A protein surface that mixes oily side chains with charges and exposed peptide groups poses an awkward chemical problem: a partner has to displace water from all of them and offer each something in return. Such was the site on the target here, the colanic acid biosynthesis acetyltransferase WcaF from Enterobacteriaceae.

The target sequence was: MQSQHFTINATPIVIGEKCWLATDVFVAPGVTIGNGTVVGARSSVFKSLPANVVCRGNPAVVIRERVETE

The starting design, a minibinder of 93 residues, was: DDLPPAKRFRLRLALQVDLERDGVTRTVEALARFSGEDDKDEDVFKAEWHPESFELKDENGNWTRYEIPAAIKEKSLNGAIDAILENVAKVLQ

All structures and binding effects described here were computed, and none was measured. Each design was made by swapping residues in the incumbent, the best binder up to that point, and swaps were kept only when the design displaced it.

## Design 1: Ala14→His

Ala14→His left the predicted interaction undisturbed. The swap replaced a methyl group in the binder's first strand with an imidazole-bearing side chain. Neither version could be placed reliably on the target, so the tie said little about whether the ring would fit.

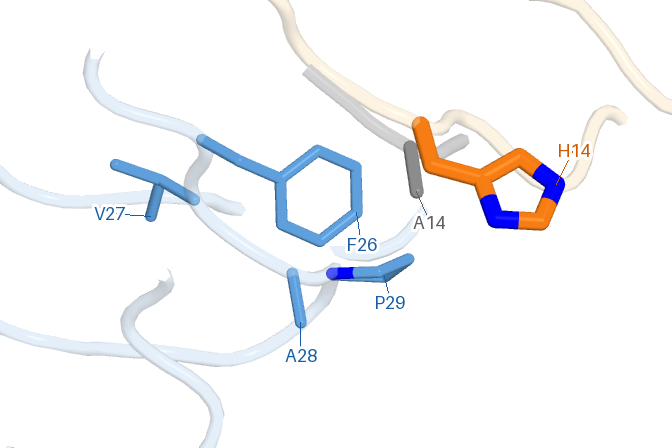
Ala14→His is shown near target Phe26, Val27, Ala28 and Pro29, with the old side chain gray, the new one orange and the target's residues blue. Throughout, dashed lines are the polar contacts of just the one model drawn; a bond that most other predictions lack is treated as absent in the text.

## Design 2: Asp18→Glu

Next to the incumbent, the Asp18→Glu variant was predicted to bind about equally well. This first-strand side chain kept its charge and grew by a methylene, but the binder still lacked a credible binding mode.

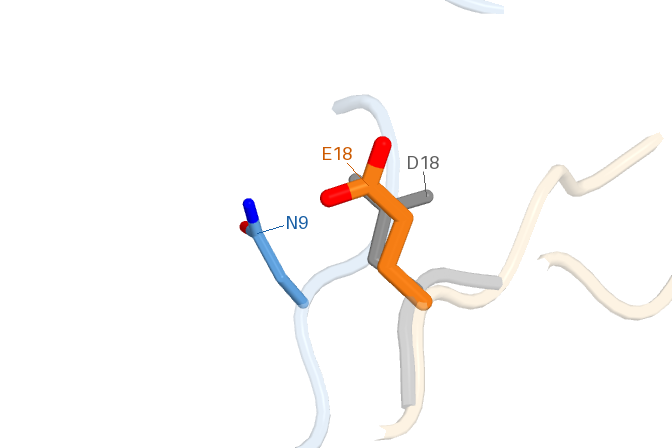
Asp18→Glu is shown beside target Asn9.

## Design 3: Arg21→Thr

In sum, Arg21→Thr was a neutral change in predicted binding. Threonine generally suits a strand, yet putting it in place of this long, cationic first-strand residue yielded no dependable complex.

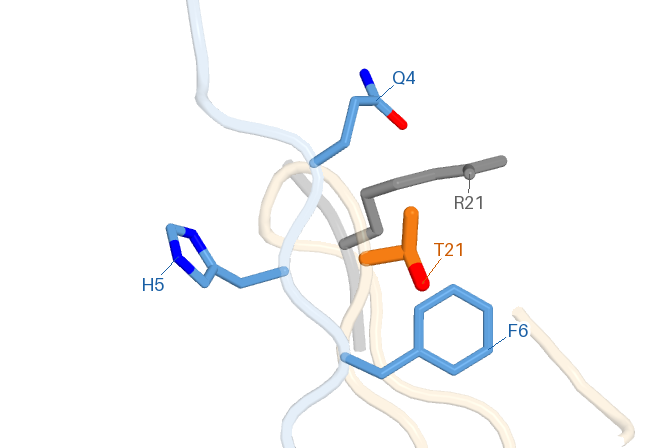
Arg21→Thr is shown with target Gln4, His5 and Phe6.

## Design 4: Asp1→Tyr

Versus the incumbent, Asp1→Tyr was expected to bind about as well. An aromatic ring replaced an acid in the binder's N-terminal loop, and the position on the target remained uncertain.

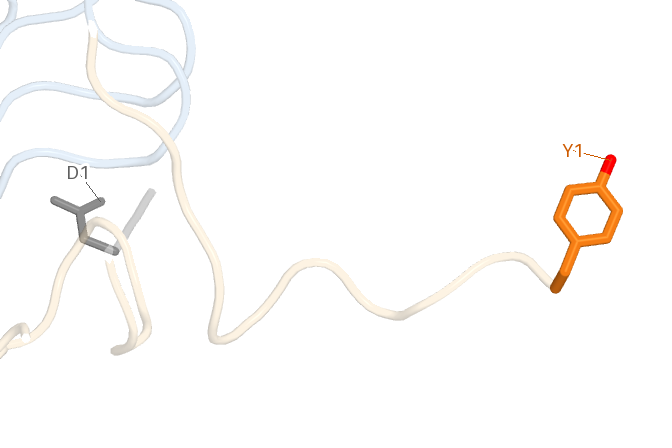
Asp1→Tyr is shown with the old binder laid onto the new pose and no target residue near enough to draw.

## Design 5: Arg21→Gln

The Arg21→Gln variant looked like neither a better nor a worse binder in the predictions. Glutamine removed the charge while preserving more length than threonine had, but again there were no trustworthy contacts to interpret. The starting design remained the incumbent.

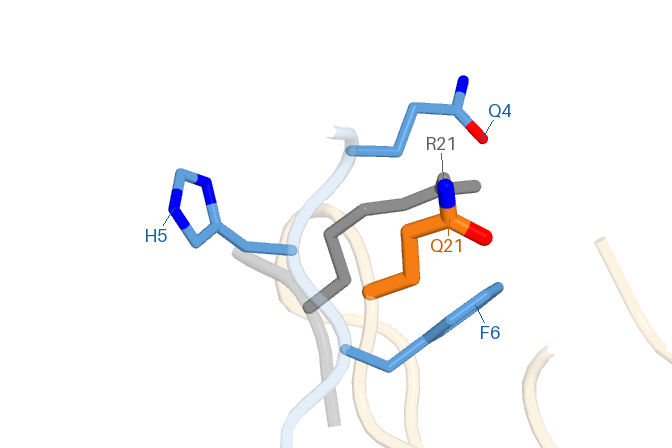
Arg21→Gln is shown with target Gln4, His5 and Phe6.

## Design 6: Phe9→Met/Leu19→Val

The Phe9→Met/Leu19→Val variant was built from the incumbent and was predicted to be the stronger binder. A well-defined complex appeared where there had been none, with binder Met9 resting against target Trp20 and binder Val19 against target Phe6.

Both swaps lay in the first strand. Flexible methionine may have adapted to the indole more easily than phenylalanine, and β-branched valine may have steadied the strand. Neither was tried alone, so the credit could not be divided. This design became the incumbent.

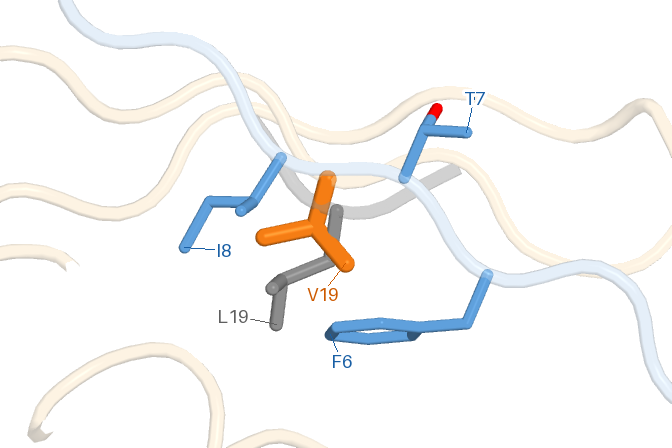
Leu19→Val is shown with target Phe6, Thr7 and Ile8.

## Design 7: Glu20→Asp

With Glu20→Asp, the modelled strength of the interaction was essentially undisturbed. Binder Glu20, in the first strand, had bonded to target Thr7 through both backbone and side chain; the shorter aspartate kept only the backbone hydrogen bond. Several contacts shifted elsewhere, including the loss of a bond from binder Gln16 to target Thr11. The side-chain bond to Thr7 appeared dispensable, though Glu20 stayed.

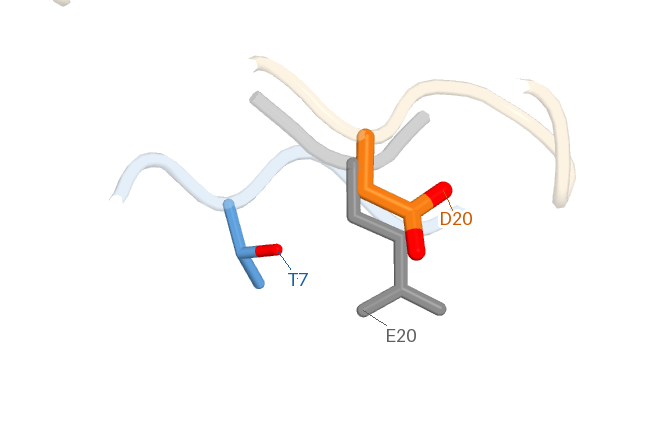
Glu20→Asp is shown beside target Thr7.

## Design 8: Leu13→Glu/Val44→Leu

Next to the incumbent, the Leu13→Glu/Val44→Leu variant was predicted to bind worse. Binder Leu13, in the first strand, had nestled against target Ile13 and Val27. Binder Val44, in a loop, had touched target Cys19 and Leu21 and paired with the backbone of Cys19.

After the swaps, the binder could no longer be placed reliably. A carboxylate facing hydrocarbon was a plausible cause, since it would shed water without compensation, but the altered shape at position 44 could also have contributed. Both swaps were discarded.

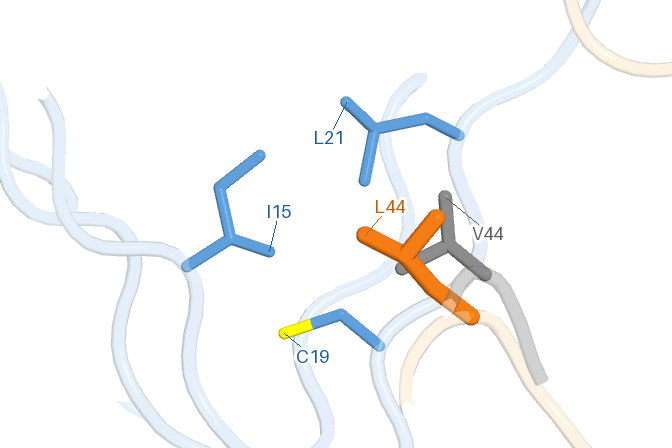
Val44→Leu is shown with target Ile15, Cys19 and Leu21.

## Design 9: Ala14→Val

Ala14→Val amounted to a setback for predicted binding. The binder's alanine had sat against target Phe26, Ala28 and Pro29 while its backbone hydrogen-bonded to that of target Val27. With valine, no convincing complex remained. The chains probably approached too closely here to admit a branched side chain. Histidine's earlier tie did not contradict this, as that design had no settled interface to lose.

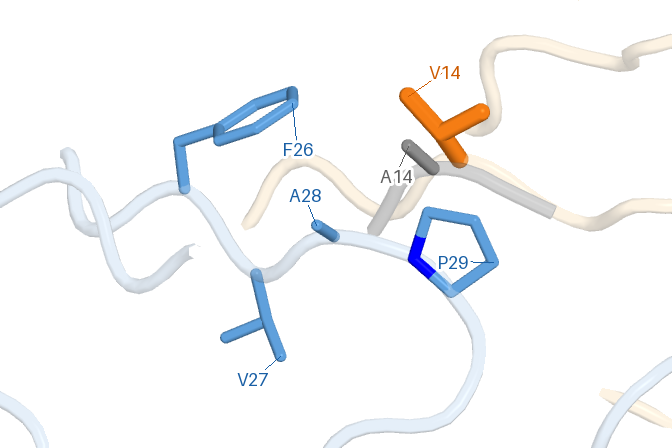
Ala14→Val is shown with target Phe26, Val27, Ala28 and Pro29.

## Design 10: Arg10→Asn

Versus the incumbent, Arg10→Asn was computed to bind about equally well. This first-strand swap removed a salt bridge to target Asp24 but preserved the backbone hydrogen bonds to target Thr23 and Asp24. Contacts made by binder residues 43 to 45 also rearranged. The ion pair apparently added little, as is common where water competes for the charges. The incumbent kept Arg10.

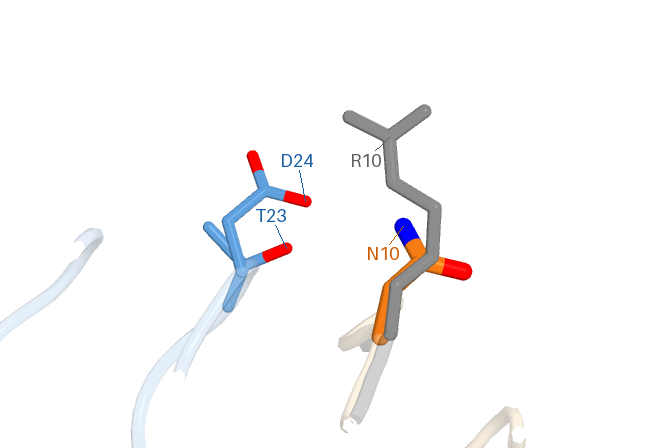
Arg10→Asn is shown with target Thr23 and Asp24.

## Design 11: Val44→Ile

As modelled, the Val44→Ile variant looked like neither a better nor a worse binder. Isoleucine maintained the loop's packing against target Cys19 and Leu21, although the backbone bond to Cys19 disappeared and a few other contacts changed. A slightly larger residue with the same apolar, β-branched character seemed acceptable, but it did not displace valine.

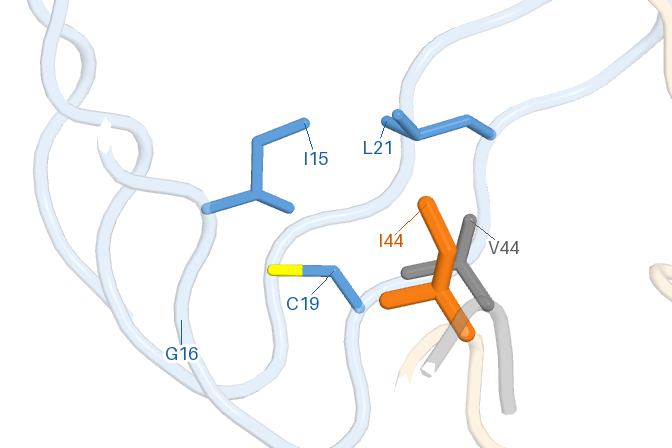
Val44→Ile is shown with target Ile15, Gly16, Cys19 and Leu21.

## Design 12: Ala14→Gly

Built from the incumbent, the Ala14→Gly variant emerged as the stronger predicted binder. Glycine gave up alanine's contacts with target Phe26, Ala28 and Pro29 while retaining the backbone bond to Val27. Elsewhere, binder Ala89 reached target Phe6.

Together with the valine result, this suggested that even a methyl group crowded the spot, or that glycine allowed a more comfortable backbone geometry. Touching the target was evidently no guarantee of helping. Gly14 joined the incumbent.

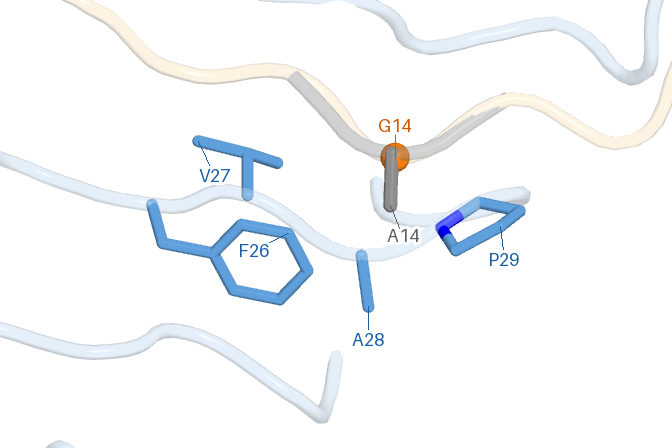
Ala14→Gly is shown with target Phe26, Val27, Ala28 and Pro29.

## Design 13: Leu85→Pro

Owing to Leu85→Pro, the predicted interaction was severely undermined. Leu85, in the binder's helix, had leaned on target Ala10, whereas proline met target Ile8. Binder Ala89 and Gln93 left target Phe6, and binder Asp22 lost its backbone bond to target His5.

Proline lacks the amide hydrogen that a helix needs, so it probably distorted this part of the binder. New salt bridges from binder Asp2 to target Arg56 and Arg64 did not make up the loss.

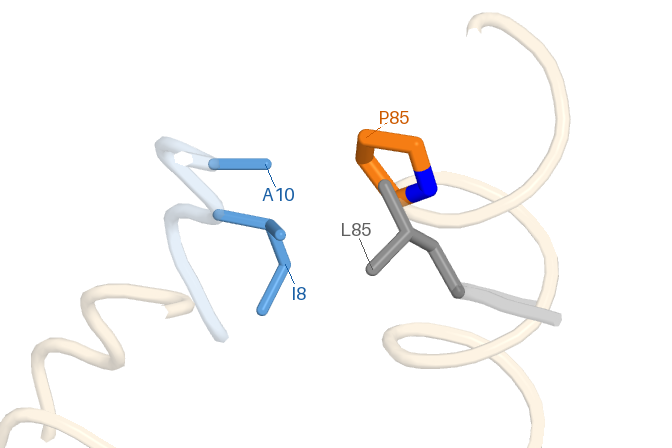
Leu85→Pro is shown with target Ile8 and Ala10.

## Design 14: Phe45→Asn

Next to the incumbent, the Phe45→Asn variant was predicted to bind better. The phenyl ring in this binder loop had lain against target Glu17; asparagine instead hydrogen-bonded to the backbone of target Ile15 and Gly16. A small amide probably suited these peptide groups better than a ring suited its acidic neighbour. Binder Met9 also gained contact with target Ala22 and Thr23, while binder Ala89 drew away from target Phe6. Asn45 was kept.

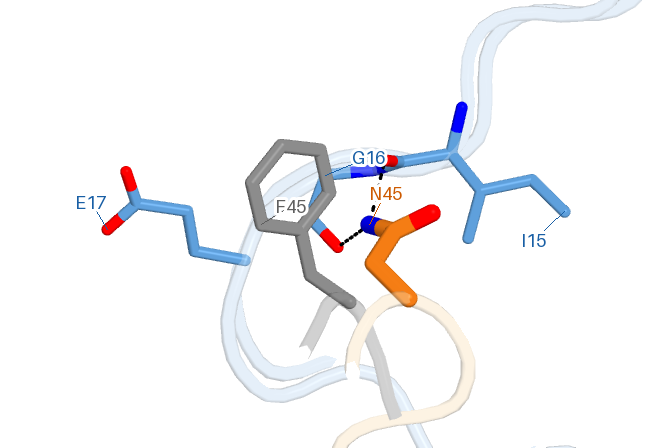
Phe45→Asn is shown with target Ile15, Gly16 and Glu17.

## Design 15: Leu85→Gln

The computed verdict on Leu85→Gln was a setback. Glutamine still touched target Ala10, but binder Val19 lost target Ile8, and binder Met9 lost target Ala22 and Thr23. Because glutamine is comfortable in helices, the result suggested that position 85 needed leucine's apolar bulk as well as a sound helical backbone.

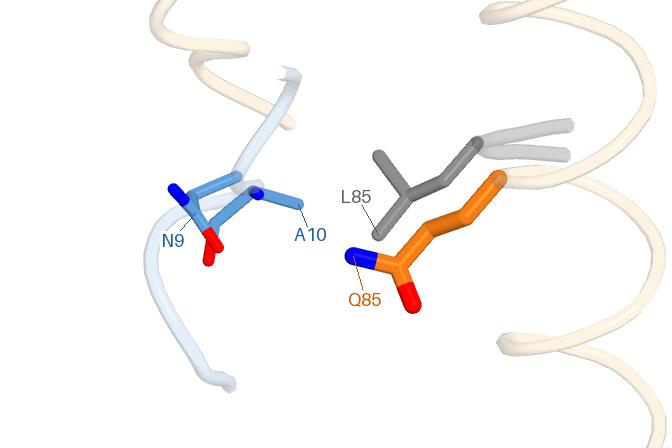
Leu85→Gln is shown with target Asn9 and Ala10.

## Design 16: Asp18→Glu

Versus the current incumbent, Asp18→Glu was again expected to bind about equally well. This time the contacts offered a reason: either acid paired with target Asn9 through the backbone alone, so side-chain length probably mattered little. Asp18 remained.

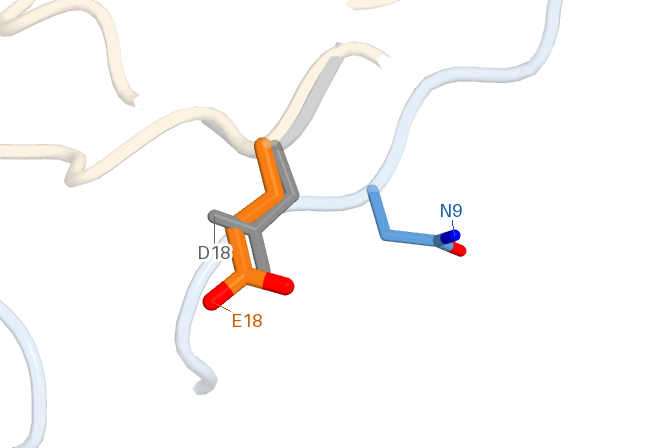
Asp18→Glu is shown next to target Asn9.

## Design 17: Val44→Tyr

The Val44→Tyr variant looked like a worse binder in the predictions. Tyrosine preserved valine's contacts with target Ile15 and Leu21 but lost the backbone bond to Cys19. Neighbouring binder Asp43 also lost its hydrogen bond and packing with target Lys18, and binder Leu92 parted from target Phe6.

Isoleucine had given up the Cys19 bond without penalty, so that loss alone was an unlikely explanation. More plausibly, the large ring pushed the loop out of position.

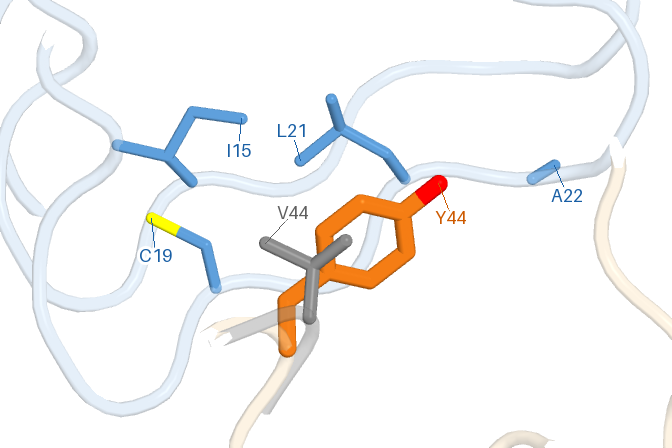
Val44→Tyr is shown with target Ile15, Cys19, Leu21 and Ala22.

## Design 18: Ala89→Arg

The Ala89→Arg variant, made from the incumbent, was predicted to be neither stronger nor weaker. Alanine in the binder's helix had touched target Ile8, and arginine reached both Ile8 and Phe6. The cost of confining a long, charged side chain may have offset the added contact. Ala89 stayed.

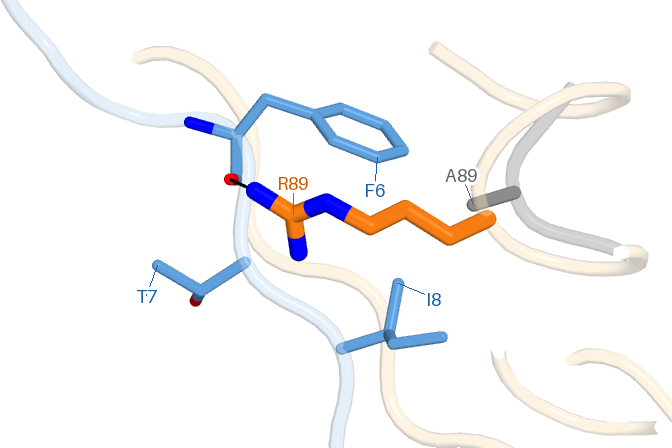
Ala89→Arg is shown with target Phe6, Thr7 and Ile8.

## Design 19: Val17→Leu

Through Val17→Leu, the predicted interaction was reinforced. Valine in the first strand had met only target Ile8, while leucine spanned Ile8 and Ala10, probably covering this apolar patch more completely. Binder Arg12 also gained a hydrogen bond to the backbone of target Asp24, and binder Val44 settled against target Cys19, although binder Ala89 lost touch with target Ile8. Leu17 was kept.

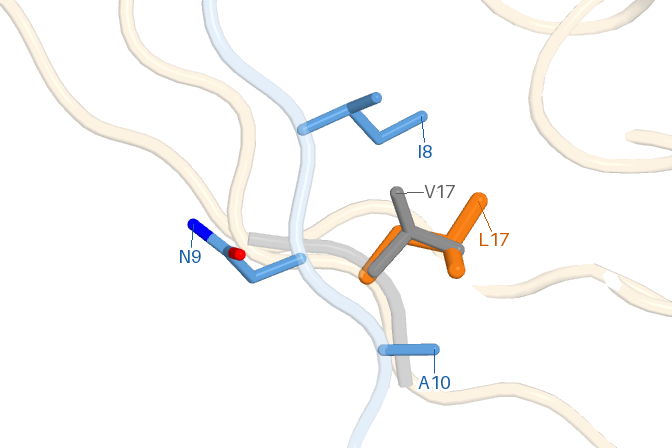
Val17→Leu is shown with target Ile8, Asn9 and Ala10.

## What the predictions favored

The best design overall carried Phe9→Met/Ala14→Gly/Val17→Leu/Leu19→Val/Phe45→Asn. It was predicted to bind far better than the start, through a confidently modelled interface.

Its sequence was: DDLPPAKRMRLRLGLQLDVERDGVTRTVEALARFSGEDDKDEDVNKAEWHPESFELKDENGNWTRYEIPAAIKEKSLNGAIDAILENVAKVLQ

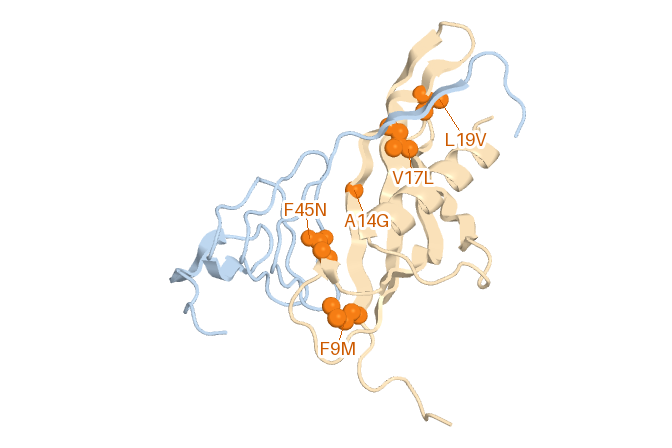
The whole final complex is shown with the target pale blue, the binder pale orange and the side chains that differ from the start as orange spheres.

The predictions favored a binder whose first strand paired with the target's backbone. Binder residues 10, 12 and 14 bonded along target Asp24 to Val27, and residues 16, 18, 20 and 22 along target Thr11 to His5. The side-chain salt bridge at binder position 10 and hydrogen bond at 20 seemed expendable. Space mattered more at position 14, where glycine outranked alanine and valine fared worse.

Apolar side chains accompanied this pairing. Binder Leu11 and Leu13 met target Val25, Ile13 and Val27, while binder Leu17 and Val19 joined Leu85, Val88 and Leu92 of the helix over target Phe6, Ile8 and Ala10. Met9 was favored only jointly with Val19 and made no evident contact in the final complex. In the binder's loop, the predictions preferred valine or isoleucine at 44 and the hydrogen-bonding amide of asparagine at 45.

They argued against bulk at binder position 14, a large ring at 44, proline or a polar residue at 85 and, less certainly, a charge at 13. The favored binder let the backbones approach closely, met apolar patches with aliphatic side chains of suitable size, and offered hydrogen bonds to the target's exposed peptide groups.